Editing a nanobody against the transglycosylase MltG

The starting design is a nanobody set against the endolytic transglycosylase MltG from an Actinomycetes bacterium, possibly a single domain of the enzyme.

Target: MLVIASMVEKEAIAPDERPKIAAVIYNRLHARMPLGIDATIRYALNVPGTQPLHQSQLANPTPYNTRLHAGLPPGPIANPGLASIQAAAHPAHVDYLYFVRKPDKVHHFFTASFAAFQAYASSHGF

Starting nanobody: QVQLVESGGGLVQVGGSLRLSCVVSGSIFRLNPVGWYRQAPGKRREMVADIASNGETVYAGSVKGRFTISRDNAKKTSYLQMNNVKPEDTGVYYCRLGLMSPYWGQGTQVTVSS

The predicted pose of the binder on its target:
């Protein structure tokens, strides 16, 4: 739970989205999908959030790289606050598998559909 | 290191078929979506087909029913089967691994001649 809460802490910006982000993490674990949470790479490589991750960093074989290893990273990536712990304990009851930050840099687009996620990413220049 | 190498491009006649391949070096292939994009001269790069790690596929409307994307996780390879090609299919075809922070190949030229 603390590992999941630490990832929620690093990914959430809008307070009401914490339970949705937690739901995505649990849903991906259940589906055996990679978590793909780049904050875990930043933690392992000590890369500030203000810097882009380079391809060599994204491909780094650290056990924390959730693009390369299914399941949770080996340990927490932050000290989660109470709201993130509560969200990890009580995730939203949704089937979302994908999320990406919107242009407002505060809210995320959530979906259960690969097709919808691909369409959103394409329309916004990802 | 992650490297993507496209192959199979070339000259093809209208109505013909061509099969593109993208070989990925590195361990992240199986866990990530793979896509094919194309860029004609003077135009933006556009999605052609995409396949999720679980096999779910998405196609651009202009190629649906004519192109088929597939993946072979054992060979770390994605294929794009192009059937009934049209002149508007001409362009450089790029392989993409991952969606939000993608790795790109160098591209392979496809030219459809009448």
């Amino acid at each position: 739970m603390l590992v999941i809460a630490s990832m929620v802490e690093k990914e959430a910006i809008a307070p009401d989205e914490r339970p949705k982000i937690a739901a995505v993490i649990y849903n991906r674990l259940h589906a055996r999908m990679p978590l793909g949470i780049d904050a875990t790479i930043r933690y392992a490589l000590n890369v500030p959030g203000t810097q882009p991750l380079h391809q060599s960093q994204l491909a780094n074989p650290t056990p924390y790289n959730t693009r390369l290893h299914a399941g949770l990273p080996p340990g927490p990536i932050a000290n989660p606050g109470l709201a993130s712990i509560q969200a990890a304990a009580h995730p939203a009851h949704v089937d979302y598998l994908y999320f990406v930050r919107k242009p407002d840099k505060v809210h995320h687009f959530f979906t259960a559909s690969f097709a919808a996620f691909q369409a959103y990413a394409s329309s916004h220049g990802f | 290191q992650v490297q993507l190498v496209e192959s199979g491009g070339g000259l093809v006649q209208v109505g013909g078929s061509l099969r593109l391949s993208c070989v990925v070096s590195g361990s992240i292939f199986r866990l990530n979506p793979v896509g094919w994009y194309r860029q004609a001269p003077g135009k933006r790069r556009e999605m052609v087909a995409d396949i999720a790690s679980n096999g779910e596929t998405v196609y651009a409307g202009s190629v649906k029913g004519r192109f088929t994307i597939s993946r072979d996780n054992a060979k770390k390879t994605s294929y794009l089967q192009m059937n009934n090609v049209k002149p508007e299919d001409t362009g450089v075809y790029y392989c993409r691994l991952g969606l939000m922070s993608p790795y790109w190949g160098q591209g392979t030229q496809v030219t459809v001649s009448s």

Numbering runs sequentially along each chain, with no antibody scheme. All structures and outcomes here are computer predictions, not measurements.

The nanobody's CDR1 loop rests Ile28 and Leu31 on the target loop around Leu68. Its Pro33, CDR2 and nearby framework meet the target helix carrying Phe114 and Gln118. In CDR3, Leu99 and Met100 lie against target Phe117, Ser101 hydrogen bonds to target Arg67, and Tyr103 reaches target Gln55 and Leu58. Each round edits the template, the best nanobody so far, and is compared with it.

What follows from changing serine 27 to threonine and proline 33 to isoleucine in CDR1? The pair ranks worse. Ser27 only grazed target Leu68 and Pro33 lay on target Phe114, but the variant has no reliable pose, so neither edit can be singled out.

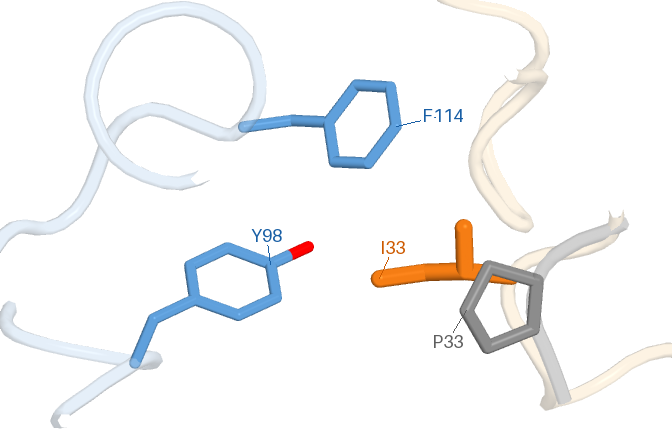
Proline 33 to isoleucine near target Tyr98 and Phe114, with old side chains gray, new ones orange and target residues blue. Here and below, any dashes link polar atoms that lie close in one sampled model; some don't hold up in repeat predictions, and the text doesn't count them.

How does valine 58 to leucine in CDR2 fare? It is predicted to impair binding. Valine sat against target Phe114 and Ala115, whereas the leucine variant cannot be placed with confidence. The longer side chain may fit poorly against this helix.

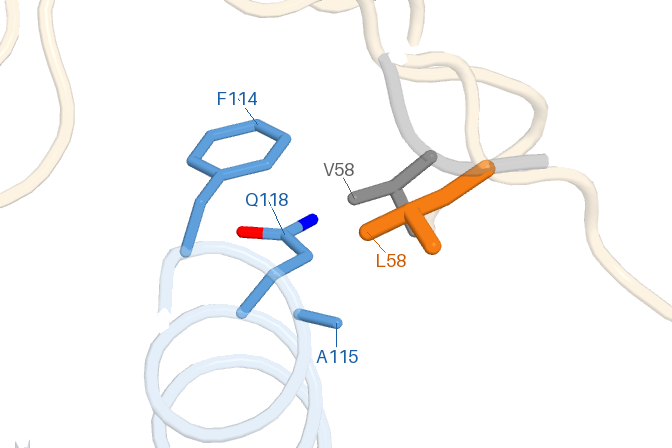
Valine 58 to leucine beside target Phe114, Ala115 and Gln118.

What about isoleucine 28 to leucine in CDR1? The modelled interaction gets stronger, and this variant becomes the template. Leucine keeps isoleucine's contact with target Leu68 and adds Ala59 and Arg67, while binder Asn32 gains a hydrogen bond to that arginine's backbone. Branching farther from the main chain probably suits this surface.

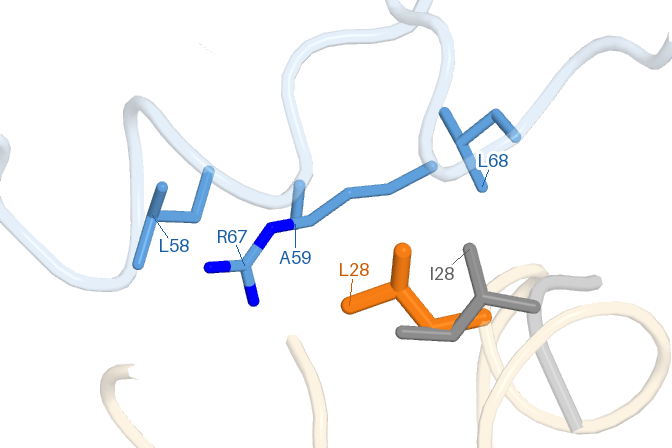
Isoleucine 28 to leucine among target Leu58, Ala59, Arg67 and Leu68.

What happens when proline 33 and CDR2's aspartate 50 both go to methionine? The predicted effect is negative. Both still touch target Phe114, and position 50 keeps target Gln118, but binder Tyr37 loses its hydrogen bond to that glutamine. The added hydrophobic bulk finds no new partners.

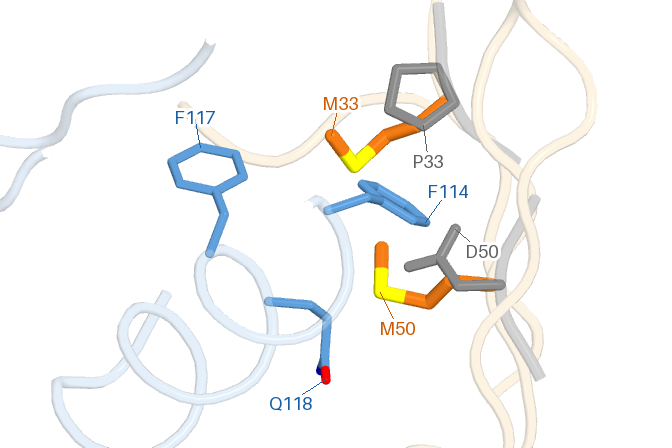
Proline 33 and aspartate 50 to methionine near target Phe114, Phe117 and Gln118.

How does the design take serine 27 to isoleucine, leucine 28 to histidine, aspartate 50 to proline and leucine 99 to phenylalanine? It ranks worse. The pose shifts, and Phe99 trades target Phe117, Gln118 and Ala121 for Met33, Pro34 and Tyr98. Pro50 keeps aspartate's partners and Ile27 settles on target Leu68, but His28 only brushes the target and binder Leu31 and Asn32 lose contacts. A looser CDR1 may explain the result.

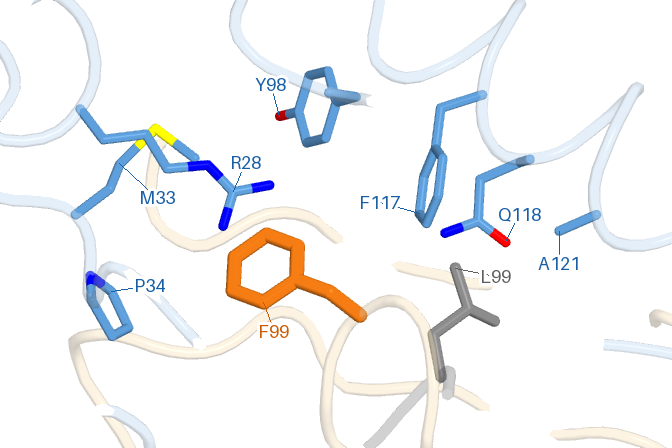
Leucine 99 to phenylalanine with target Met33, Pro34, Tyr98 and Phe117.

What comes of alanine 52 to leucine in CDR2 with proline 102 to valine in CDR3? The modelled interaction gets much weaker. Position 52 still meets target Phe114, and position 102 keeps its backbone hydrogen bond to target Gln55. Binder Leu99 gains packing, but Met47 and Asp50 leave target Gln118 and Glu56 leaves target Phe114.

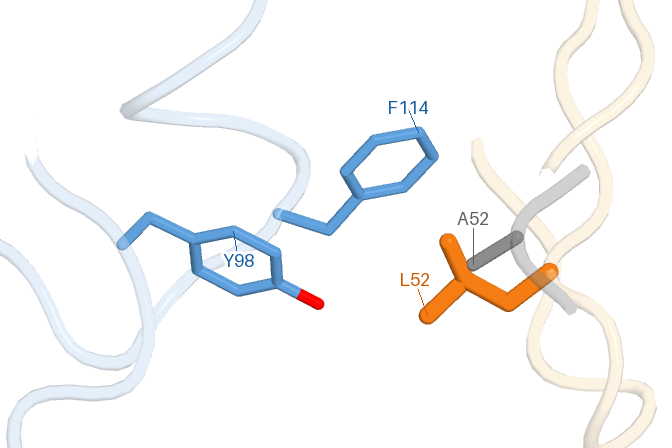
Alanine 52 to leucine beside target Tyr98 and Phe114.

And leucine 28 to tyrosine with leucine 31 to threonine? Together they are predicted to be very harmful. Tyr28 gives up target Ala59, and Thr31 holds target Pro34 but loses Leu68 and His69. A short, polar threonine probably cannot span this patch, though its share of the loss is unknown.

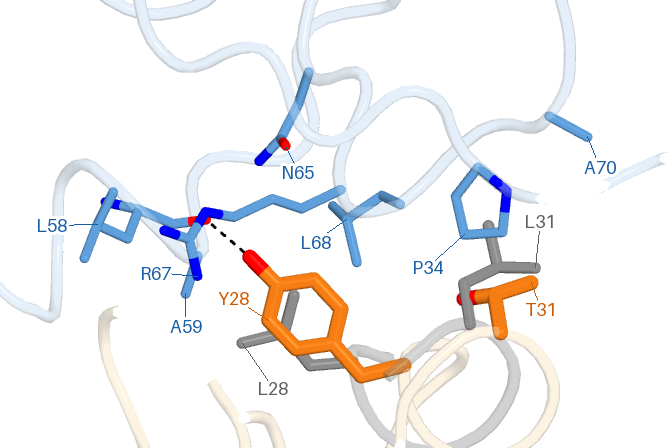
Leucine 28 to tyrosine and leucine 31 to threonine near target Pro34, Ala59, Arg67 and Leu68.

How does leucine 99 to threonine in CDR3 do? It ranks far worse. Leucine lay against target Phe117, Gln118 and Ala121, and with threonine no dependable pose emerges. This template may rely on that hydrophobic contact.

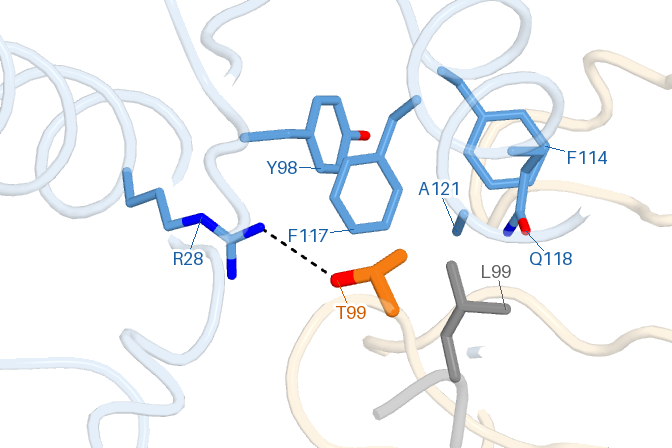
Leucine 99 to threonine near target Phe117, Gln118 and Ala121.

What about asparagine 32 to serine in CDR1 with isoleucine 51 to phenylalanine in CDR2? The predicted effect is strongly negative. Asn32 bonded to the backbone of target Arg67, while Ile51 scarcely reached target Phe114. Serine may be too short, or phenylalanine too bulky, but the pose is too uncertain to tell.

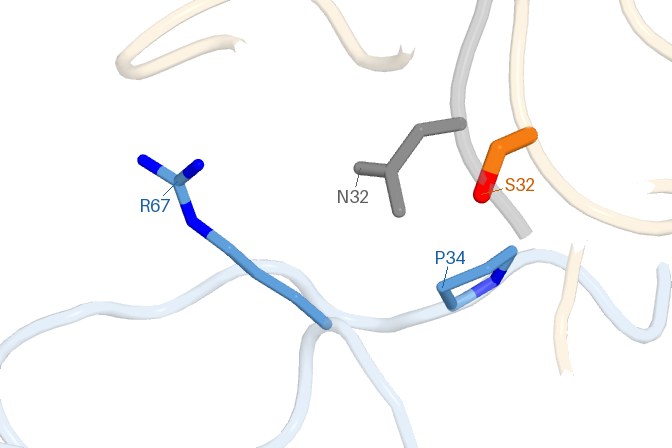
Asparagine 32 to serine near target Pro34 and Arg67.

Where does leucine 99 to alanine lead? It is predicted to impair binding severely. As with threonine, no convincing pose remains. Alanine is nonpolar, so threonine's hydroxyl is unlikely to be the whole problem in this template.

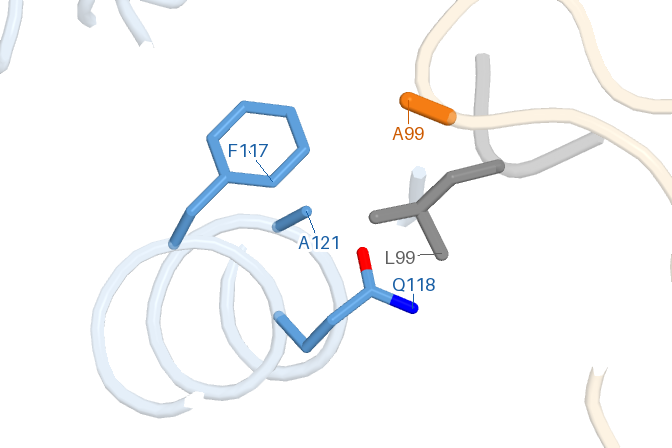
Leucine 99 to alanine near target Phe117, Gln118 and Ala121.

What does alanine 52 to leucine do alone? The modelled interaction gets weaker. Leucine stays on target Phe114 and binder Leu99 gains that ring, but binder Pro33 and Glu56 lose it, and Met47 loses target Gln118, suggesting crowding. The drop is smaller than with Val102 present, so that edit probably carried its own cost.

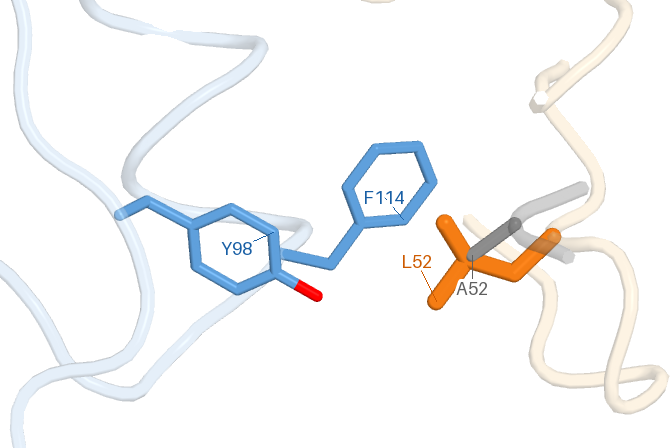
Alanine 52 to leucine, made alone, with target Tyr98 and Phe114.

How does serine 27 to phenylalanine turn out? It ranks far worse. Serine hardly met target Leu68, yet the variant has no trustworthy pose. The contacts do not explain why.

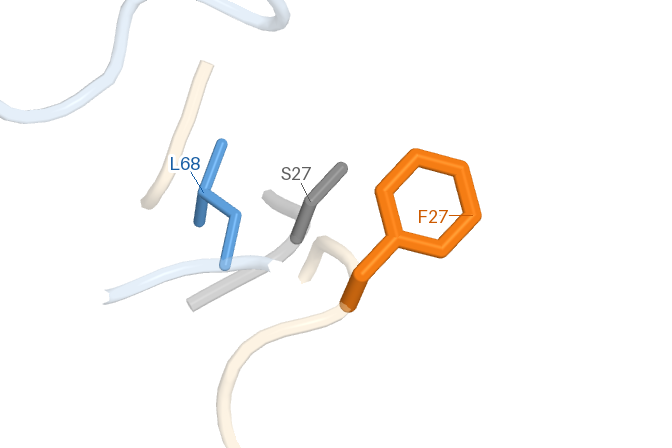
Serine 27 to phenylalanine near target Leu68.

What follows from isoleucine 51 to alanine with tyrosine 103 to tryptophan in CDR3? The pair is predicted to improve binding, and both edits enter the template. Position 51 stays marginal. Tryptophan gives up tyrosine's hydrogen bond to the backbone of target Gln55 but spreads over Gln55, Leu58 and Ala59, while binder Leu99 gains target Phe114. The broader ring is a plausible cause, though it is not tested alone.

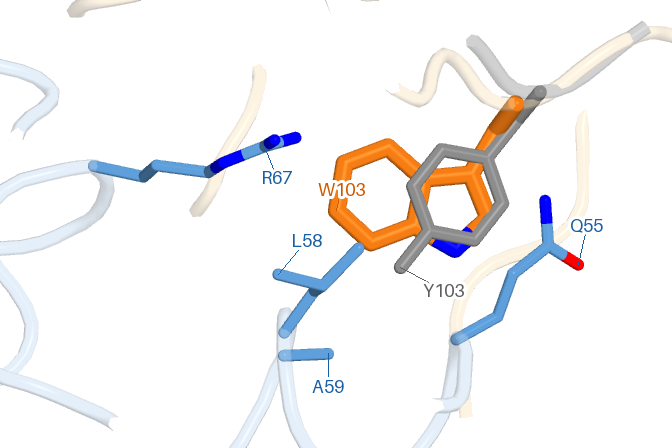
Tyrosine 103 to tryptophan against target Gln55, Leu58, Ala59 and Arg67.

What if proline 33 goes to isoleucine while serine 53, glutamate 56 and arginine 96 all go to tyrosine? The design ranks far worse. Pro33 and Glu56 both lay on target Phe114, with Glu56 also bonding to its backbone, and the other two made only glancing contact. The variant has no credible pose, perhaps because the new rings crowd the interface.

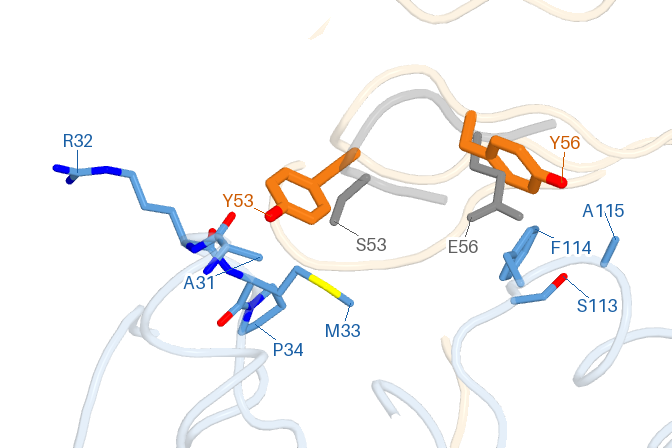
Serine 53 and glutamate 56 to tyrosine, laid onto the template's pose near target Met33, Pro34 and Phe114.

How about leucine 28 to phenylalanine, aspartate 50 to methionine, leucine 99 to phenylalanine and methionine 100 to isoleucine? The predicted effect is positive, and all four are carried forward. Phe28 adds target Asn65, Met50 keeps aspartate's partners, and Phe99 trades target Phe114 for Tyr98. Ile100 retains target Val100, Phe117 and Phe126 but drops a backbone bond to Arg67. Binder Arg96 gains a hydrogen bond to the backbone of target Phe126, while binder Tyr37 and Met47 leave target Gln118. Met50 and Phe99 also appeared in losing rounds, so their value may depend on their neighbors.

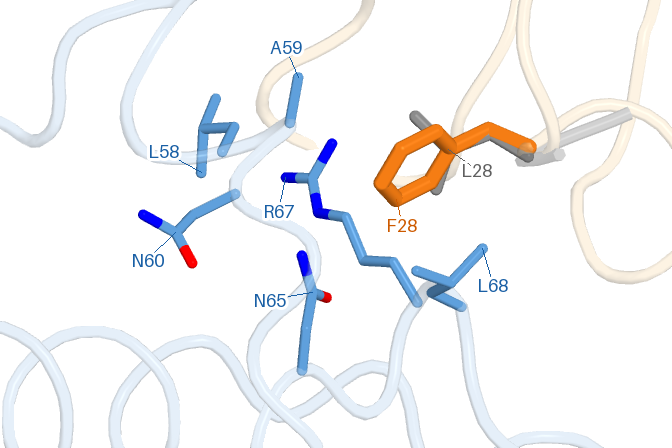
Leucine 28 to phenylalanine among target Ala59, Asn65, Arg67 and Leu68.

What comes of alanine 51 to valine with phenylalanine 99 to glycine? The pair ranks better and joins the template. Val51 stays peripheral, Gly99 gives up target Tyr98 and Phe117 for no stable contact, and binder Met47 regains target Gln118. These contacts hardly explain the gain. Since alanine and threonine did badly at 99 earlier, glycine's flexibility or the altered surroundings may matter.

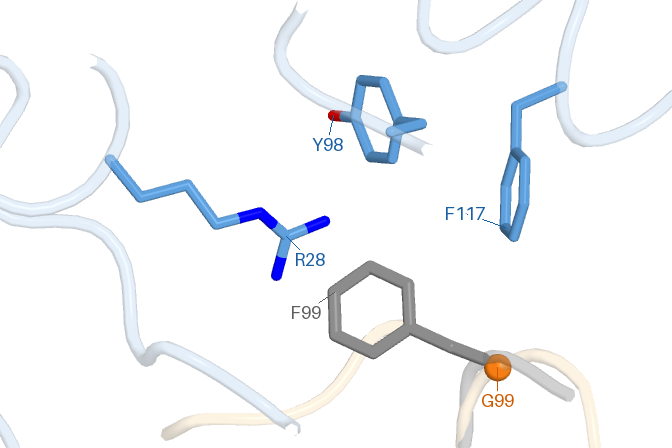
Phenylalanine 99 to glycine near target Arg28, Tyr98 and Phe117.

How do methionine 50 to leucine and serine 53 to tyrosine fare in CDR2? They are predicted to be harmful. Leu50 keeps target Phe114 and Gln118, and Tyr53 gains packing on target Met33 and Pro34. However, binder Met47 loses target Gln118 and its backbone bond to Ser122, and binder Arg96 loses target Phe126. These losses apparently outweigh the new packing.

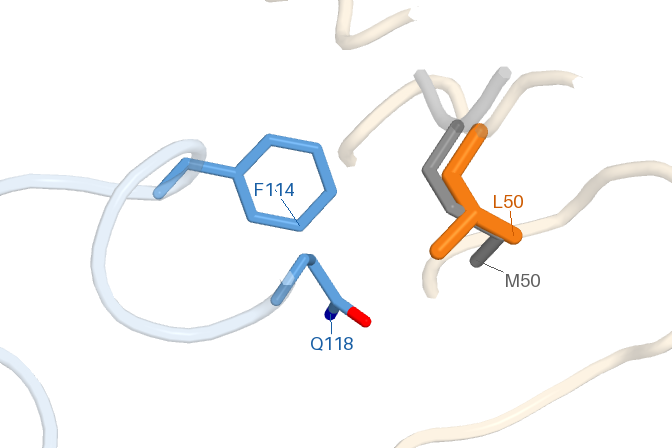
Methionine 50 to leucine beside target Phe114 and Gln118.

What does valine 58 to leucine do in this template? The modelled interaction gets much weaker. Leucine keeps target Ala115 and Gln118 but loses Phe114. Binder Tyr37 gains a hydrogen bond to target Ser122, while binder Met47 loses both Ser122 and Gln118 on the target. As before, the compact valine seems to fit the helix better.

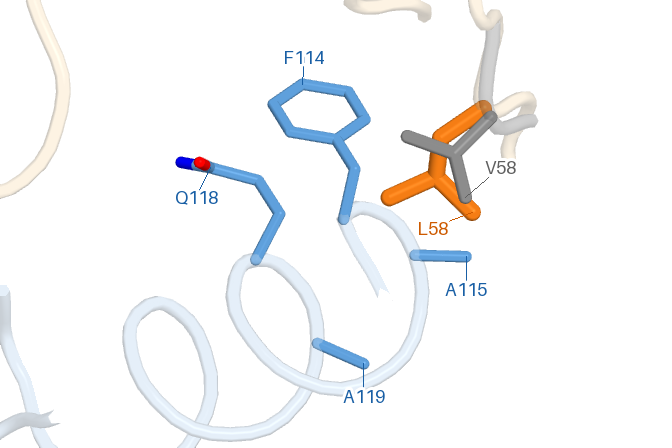
Valine 58 to leucine with target Phe114, Ala115, Gln118 and Ala119.

The best design overall comes from round 16. It ranks far better than the start, has a confidently predicted interface, and differs by Phe28, Met50, Val51, Gly99, Ile100 and Trp103.

Final nanobody: QVQLVESGGGLVQVGGSLRLSCVVSGSFFRLNPVGWYRQAPGKRREMVAMVASNGETVYAGSVKGRFTISRDNAKKTSYLQMNNVKPEDTGVYYCRLGGISPWWGQGTQVTVSS

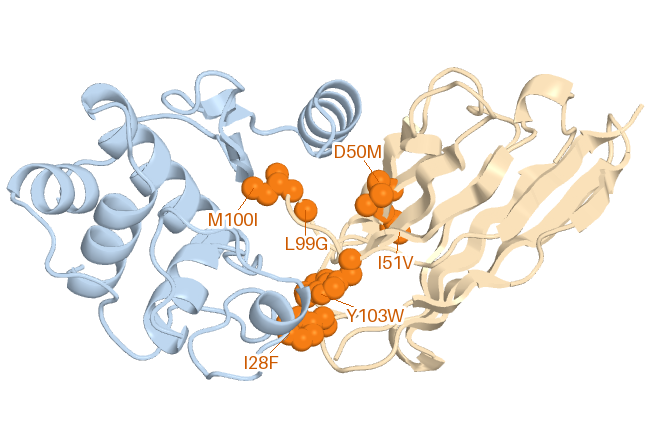
The final complex, with the target pale blue, the nanobody pale orange and side chains that differ from the start as orange spheres.

Against this target, the predictions favor hydrophobic cover of the loop around Arg67 and Leu68, from binder Leu31 and a leucine or phenylalanine at 28, with Asn32 bonding to the target backbone. Around target Phe114 they favor compact binder residues, namely Pro33, Ala52 and Val58, while binder Met47 and Met50 meet target Gln118. In CDR3, the favored design has a hydrophobic residue at 100 against target Val100, Phe117 and Phe126, a broad aromatic at 103 over target Gln55, Leu58 and Ala59, and hydrogen bonds from Arg96, Ser101 and Pro102. Several of these choices are supported only in combination.

The predictions argue against leucine at binder positions 52 and 58, phenylalanine at 27 and, less directly, replacing Pro33 or putting tyrosine at 53. Binder position 99 appears to depend on context: alanine and threonine are strongly disfavored in an early template, yet the best design carries glycine there.